# Binding an acidic helix and its nonpolar flank

This site on a DUF4440 domain-containing protein poses a mixed chemical problem. Aspartates and glutamates line a helix and a nearby strand, close to exposed leucines and isoleucines. A binder must cover the nonpolar surface while leaving each carboxylate either water or a polar partner.

The target sequence is: MNRFIDTATCDILDLHELVETWVRGAPGAPPVDMEKFLAHFHPEFVMISPAGRRQGREVLAHTIVDAINQRSELDIDIVDLELVHATADVAIFTYEEQRRTQHQFRRRISTATFIRDGEGKPLLRHLQETWIED

The starting design, a three-helix minibinder of 68 residues, is: MTPDEAKEVFREILRNAGDPAYTPEAVEVARRLLALMESGDPDVDEQEVIRLIAEFYPLYKRARERAQ

A model of the two together, with the target as the first chain:
């Protein structure tokens, strides 16, 4: 068992679950804790959005805040999650994110890179997302 | 969720396999994951562990929703 890789796997799933929950905004949903969410991200985290824009932690947080309660029917599933490569301190995954609403189904494929911090915790260092056409 | 927290969830599911909150599929996935995570075998196929975690996650999510 590899604690770093297994934790990073769970983090991918947990983080997308949190986003789904906040974007749906169901009555009685727990309050948004952005600090706890961002604690999973490296301070120098960078993502490349499907539009090709480079974004940091702060931009990601604003995007999520803007999306809160905006899609009550949103259903996010993660499929084909695979480890591409790993060392003792780095783990690289790919996965497909399927996003369903009442009228739309979109898929994007992602590469996520985690680094292990001094306490053994995985921190998401880089994320690139690409929409899958058709 | 940490790997230790995940293992405790799997043990709870197995201890309560007759509970209607847990489908037979969830019980089987939990059993396989726990065996792999506890094996101590350095040659454990990490891709299989990842696949089982990802398969387990929606089953766990549904069980949590039913318990609410």
């Amino acid at each position: 068992m590899n604690r770093f890789i297994d934790t990073a796997t769970c983090d991918i799933l947990d983080l997308h679950e949190l986003v789904e929950t906040w974007v749906r905004g169901a009555p009685g949903a727990p309050p948004v804790d952005m600090e706890k969410f961002l604690a999973h991200f490296h301070p120098e985290f960078v993502m490349i959005s499907p539009a090709g824009r480079r974004q940091g932690r702060e931009v990601l947080a604003h995007t999520i805040v803007d999306a809160i309660n905006q899609r009550s029917e949103l259903d996010i599933d993660i499929v084909d999650l695979e480890l591409v490569h790993a060392t003792a301190d780095v783990a690289i995954f790919t996965y497909e994110e399927q996003r369903r609403t009442q009228h739309q189904f979109r898929r994007r494929i992602s590469t996520a890179t985690f680094i292990r911090d001094g306490e053994g915790k995985p921190l998401l260092r880089h994320l690139q997302e690409t929409w899958i056409e058709d | 969720m940490t790997p230790d927290e995940a293992k405790e969830v799997f043990r709870e599911i197995l201890r309560n396999a007759g509970d209607p909150a847990y489908t037979p599929e969830a019980v089987e996935v939990a059993r396989r994951l726990l065996a792999l995570m506890e094996s101590g075998d350095p040659d454990v196929d990490e891709q299989e562990v990842i696949r089982l975690i990802a398969e387990f996650y929606p089953l766990y999510k549904r069980a949590r929703e039913r318990a609410q």

All structures and binding effects described here are computed predictions, not laboratory measurements. Each mutant carries replacements in the binder and is compared with the baseline, the best design so far.

## The first helix

The first mutant is P3->Y. In binder helix 1, the proline rests against target R3. The modelled interaction gets much stronger, and this mutant becomes the baseline. Tyrosine still lies against R3, while binder L36 gains target M1, binder Y57 trades target E17 for C10, and binder K61 approaches the like charge of target R24. An aromatic ring can stack on arginine, but the scattered changes suggest that a shift of the whole binder may also contribute.

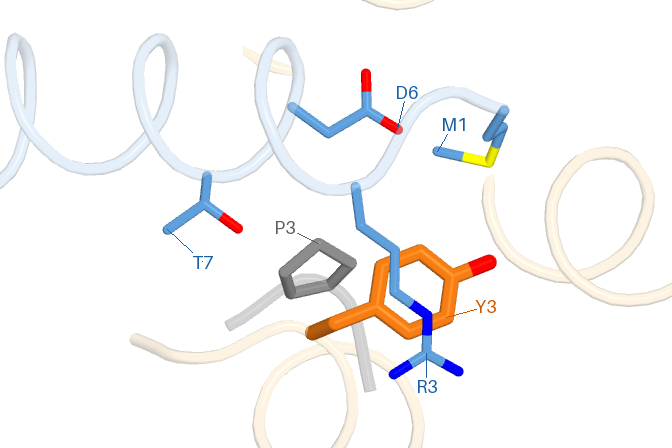
P3->Y near target M1, R3, D6 and T7, with the old side chain gray, the new one orange and target residues blue. Only one of the repeated predictions is pictured each time, with dashes for its possible hydrogen bonds; the text follows the consensus of the predictions, so the two can differ.

## Helix 3 and the adjoining helix 2

Next come E46->Y, Q47->V and A54->I, all in helix 3. E46 touches target N2 and hydrogen bonds to its backbone, close to the like charge of target D6. Q47 rests on target L83 and bonds to its backbone, and A54 grazes target L13. The predicted loss is large. The binder can no longer be placed reliably, so its new contacts are unknown. Valine cannot make a side-chain hydrogen bond, and the other replacements add bulk, but none can be singled out.

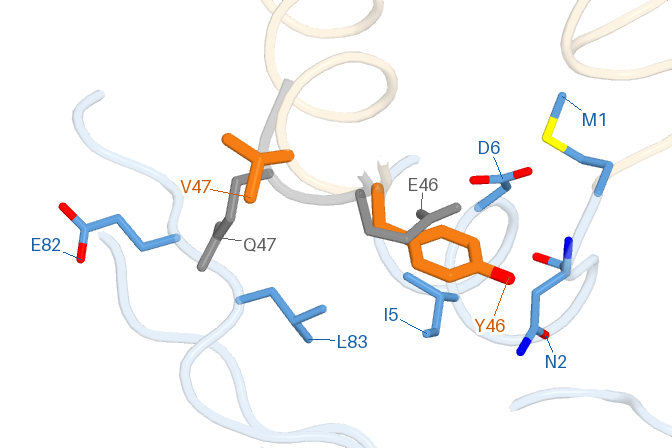
E46->Y and Q47->V near target N2, I5, D6 and L83.

Another mutant combines M37->H, E46->D and I50->F. M37, in helix 2, touches target M1, E46 bonds to target N2, and I50, in helix 3, nestles among target I5, T9, L81 and L83. Together they make the modelled interaction much weaker. No dependable binding arrangement emerges. Phenylalanine may fit poorly where isoleucine sat, though the shorter acid or the more polar histidine could equally be responsible.

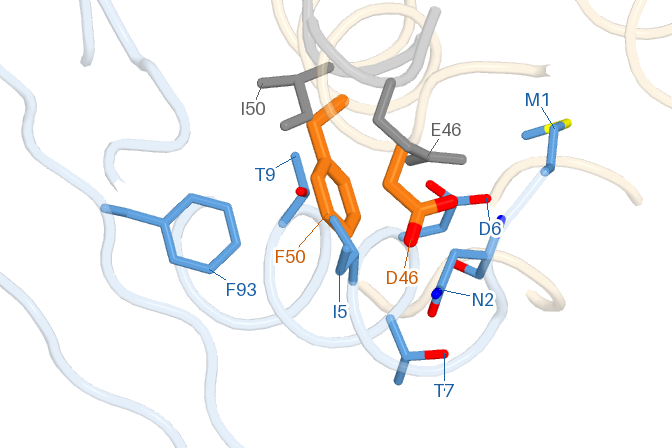
I50->F and E46->D, overlaid on the baseline's pose, near target N2, I5, D6, T9 and F93.

L36->F changes only a helix 2 leucine that leans on target M1. A large predicted loss follows. Although bigger, phenylalanine hardly reaches the methionine, suggesting that a rigid ring cannot reproduce the fit of leucine here.

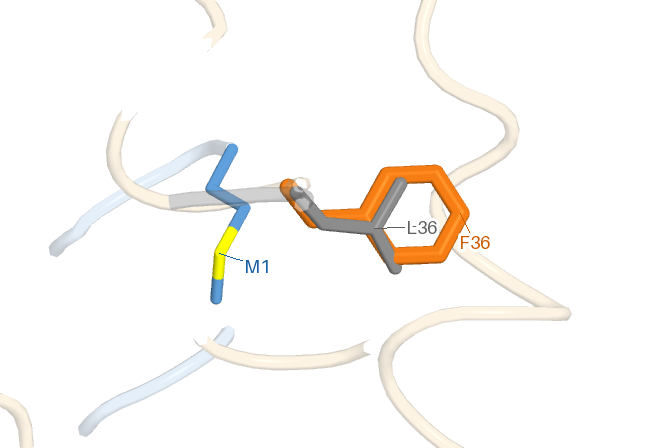
L36->F beside target M1.

Near the end of helix 3, R64->N replaces an arginine that forms a salt bridge with target E17. The modelled interaction gets weaker. Asparagine, short and neutral, makes no lasting contact, so the missing charge pair is the likely cause.

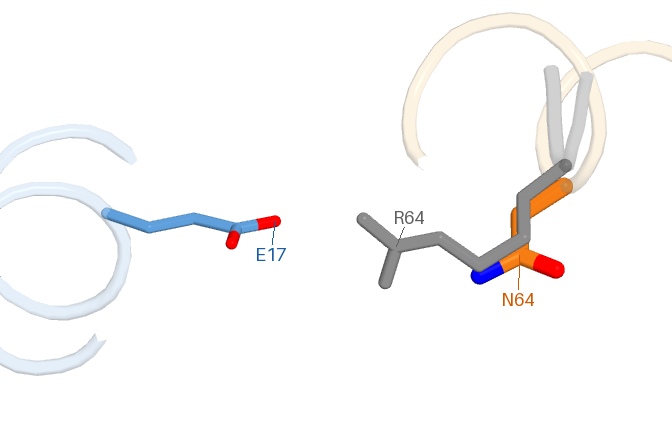
R64->N beside target E17.

V49->Y, I50->W and Y57->I alter the middle of helix 3. V49 touches target M1, I50 occupies the patch around target L81 and L83, and Y57 lies across target C10, L13 and D14, hydrogen bonding to the last. The result is a large predicted loss, with the binder's position left uncertain. Isoleucine lacks tyrosine's hydroxyl, and the new rings may crowd the interface, but these effects cannot be separated.

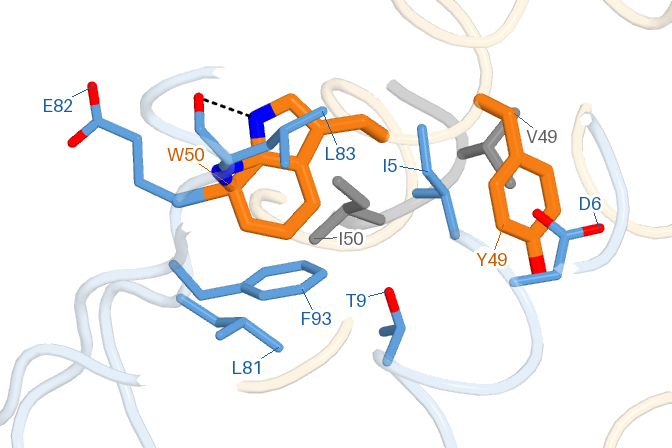
I50->W and V49->Y near target I5, T9, L81, L83 and F93.

The next mutant carries M37->F, Q47->L and R64->E, at positions that meet target M1, L83 and E17, respectively. The modelled interaction weakens greatly. F37 still touches M1, but L47 loses the backbone hydrogen bond and only brushes L83, and E64 finds no steady partner. New contacts, from binder Y3 to target M1 and D6 and between the backbones of binder D41 and target M1, evidently do not compensate. Both the lost bond and the charge reversal opposite E17 are plausible causes.

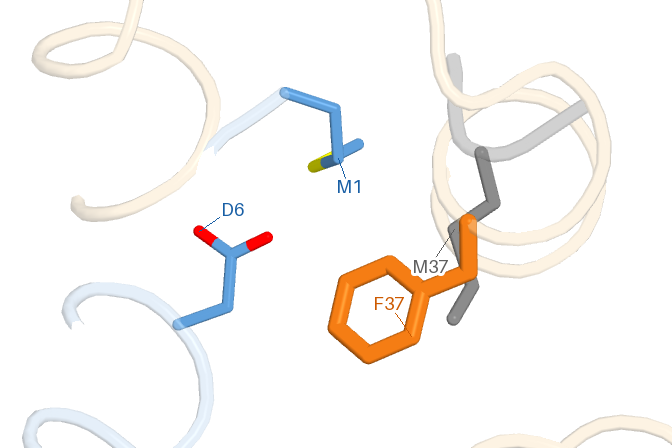
M37->F near target M1 and D6.

M37->R, A54->E and K61->S come together. M37 contacts target M1, A54 skims target L13, and K61, in helix 3, pairs with target E20 near R24. Here the predicted loss is large, and no trustworthy complex is found. Placing charges beside nonpolar residues may be costly, as may removing a salt bridge.

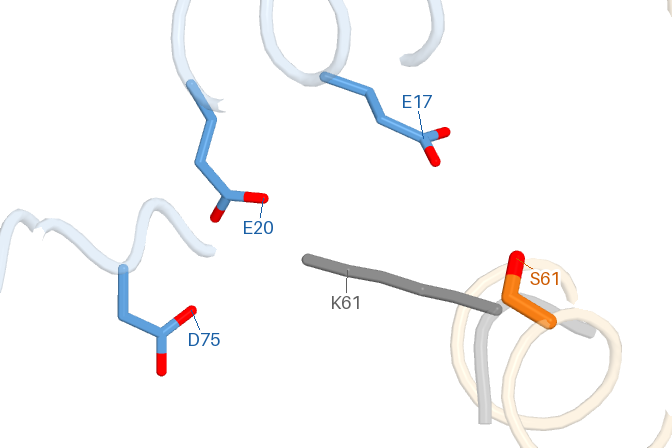
K61->S, overlaid on the baseline's pose, near target E17, E20 and D75.

## Around the target's amino terminus

V44->F lies in the loop before helix 3, where valine makes only glancing contact with target M1. The modelled interaction becomes much weaker. The ring gains no stable contact, binder I50 loses target T9, and binder Y57 moves from target C10 to E17. Extra bulk in the loop may disturb how helix 3 sits.

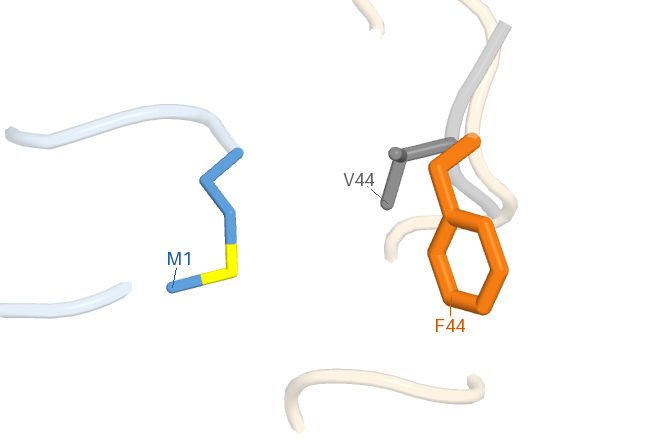
V44->F beside target M1.

Y3->E, V44->T and K61->M affect the contact with target R3, the light touch on target M1 and the salt bridge to target E20. They bring a large predicted loss. T44 still grazes the methionine, but neither E3 nor M61 holds a partner. The binder's own M1 loses its backbone hydrogen bond to target D14, and binder I53 and Y57 leave target C10. The cause cannot be isolated, though a more negative binder probably suits this acidic surface poorly.

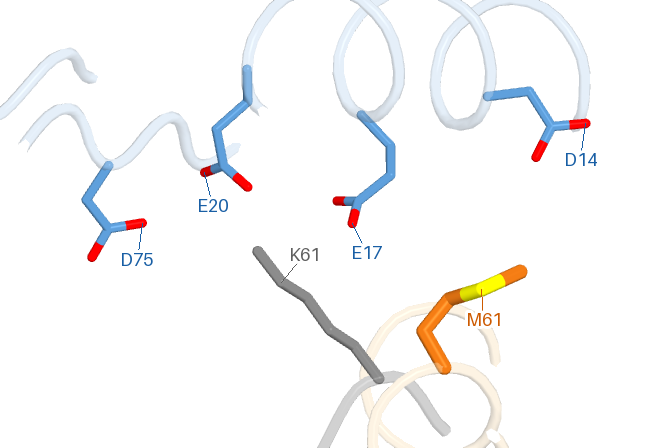
K61->M near target D14, E17, E20 and D75.

E46->Q neutralizes the glutamate that bonds to the backbone of target N2 and sits near target D6. The modelled interaction gets far weaker, and the P3->Y design remains the baseline. Glutamine touches target I5 and hydrogen bonds to D6, but gives up N2. In this arrangement, holding N2 may be worth more than relieving the repulsion.

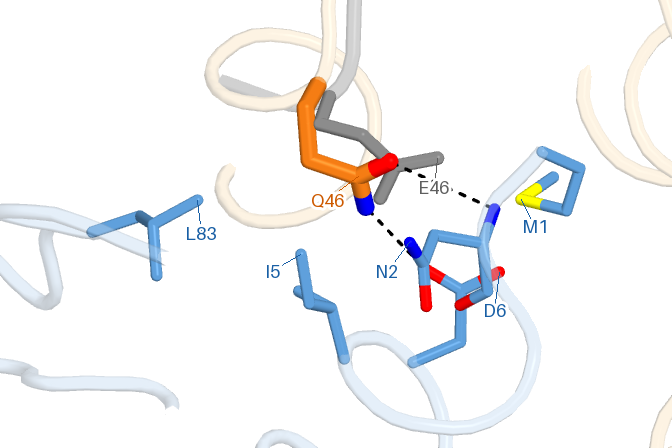
E46->Q near target M1, N2, I5 and D6.

## Along the target's helix

E65->R reverses a charge at the end of binder helix 3, where glutamate has no consistent target contact. This yields a predicted gain and is carried forward. Arginine forms a salt bridge with target E20, despite the nearby positive charge of target R24, and binder E46 picks up target I5. The new charge pair is the likely benefit.

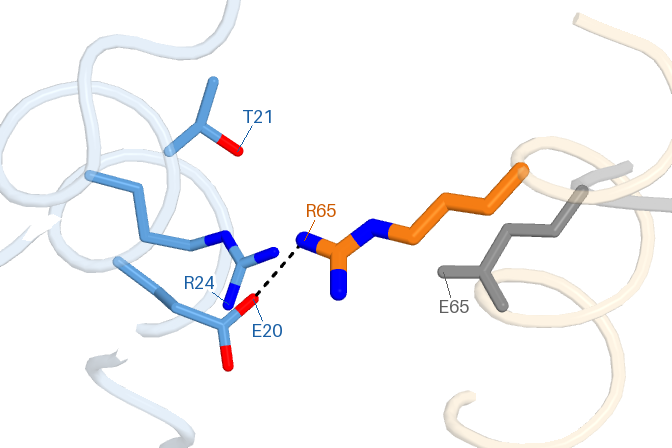
E65->R near target E20, T21 and R24.

Y3->P, G18->D and I53->M follow. Y3 rests on target R3, G18 sits in a loop with no regular target partner, and I53, in helix 3, touches target D6, T9 and C10. The modelled interaction gets stronger, and all three replacements enter the baseline. The restored proline now meets target D6 and T7, M53 spans target T9 and L13, and D18 stays unengaged. Binder R62 gains salt bridges to target D75 and D77, while binder L36, I50 and Y57 release target M1, I5 and C10, respectively. The binder seems to settle toward the acidic strand, though no single replacement can take the credit. Tyrosine at position 3, helpful earlier, is dispensable in this combination.

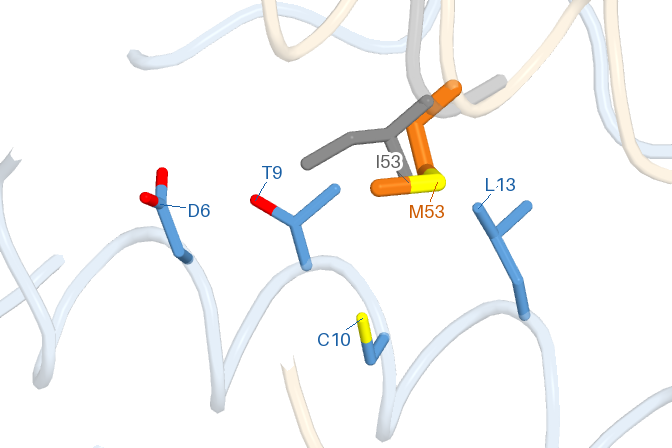
I53->M near target D6, T9, C10 and L13.

## The early turns of helices 3 and 1

E46->Q is now made on this baseline, where the glutamate touches target I5 and remains near target D6. The modelled interaction is essentially unchanged, and E46 stays. Glutamine again touches I5 and bonds to D6. This time it has no bond to target N2 to give up, which may explain why the same replacement was costly before.

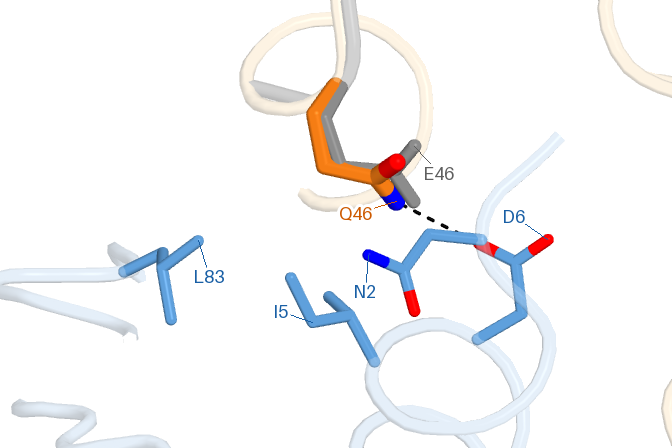
E46->Q near target N2, I5, D6 and L83.

Q47->N shortens the side chain that lies against target L83 and bonds to its backbone. There is no clear predicted gain or loss, so Q47 is retained. Asparagine keeps the hydrogen bond without the packing, suggesting that the bond is the more important part.

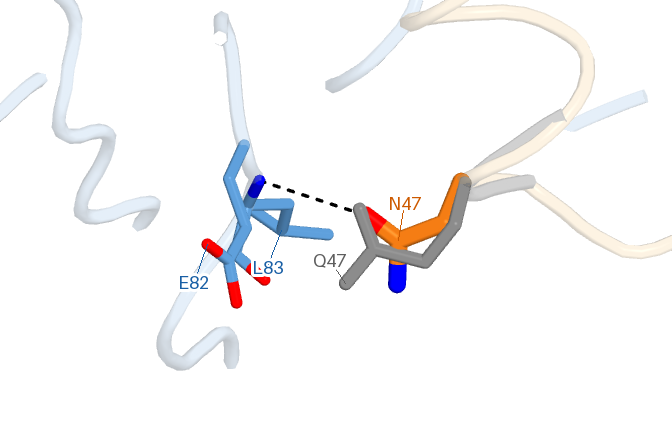
Q47->N beside target E82 and L83.

In helix 1, K7->M replaces a lysine that just brushes target M1. Predicted binding holds about level, and the baseline stands. Binder M7 settles against target M1, and binder M53 adds target C10. The contacts do not explain why this brings no benefit.

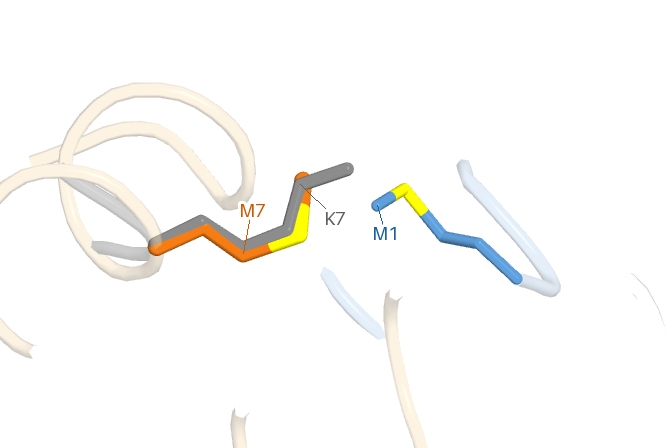
K7->M beside target M1.

## The whole interface

The best design carries G18->D, I53->M and E65->R, and its sequence is: MTPDEAKEVFREILRNADDPAYTPEAVEVARRLLALMESGDPDVDEQEVIRLMAEFYPLYKRARRRAQ

Its interface is predicted with confidence, and the modelled interaction is much stronger than at the start.

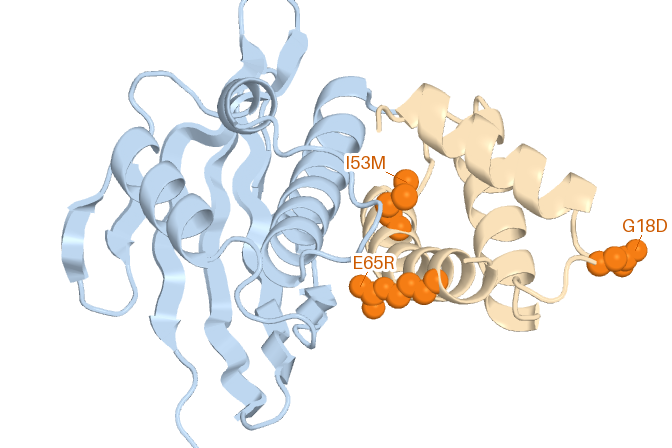
The final complex, with the target pale blue, the binder pale orange and side chains that differ from the start as orange spheres.

The predictions favor a binder whose helix 3 carries most of the interface. Its middle presents aliphatic side chains, I50, M53 and A54, to target T9, L13, L81 and L83. Hydrogen bonds flank this patch: glutamine or asparagine at binder position 47 reaches the backbone of target L83, and binder Y57 reaches target D14. Helix 1 adds support, with binder P3 against target D6 and T7 and binder D4 paired with target R3.

The far end of helix 3 does best in the predictions when positively charged. Binder K61 pairs with target E20, D75 and D77, binder R62 with target D75 and D77, binder R64 with target E17, and binder R65 with target E20.

The predictions disfavor phenylalanine at binder positions 36 and 44 and loss of the positive charge at 64. Aromatic rings at 50, nonpolar residues at 47 and neutral ones at 61 also look risky, although they appear only alongside other replacements. Neutralizing binder E46 is best avoided wherever that glutamate is modelled as holding the backbone of target N2.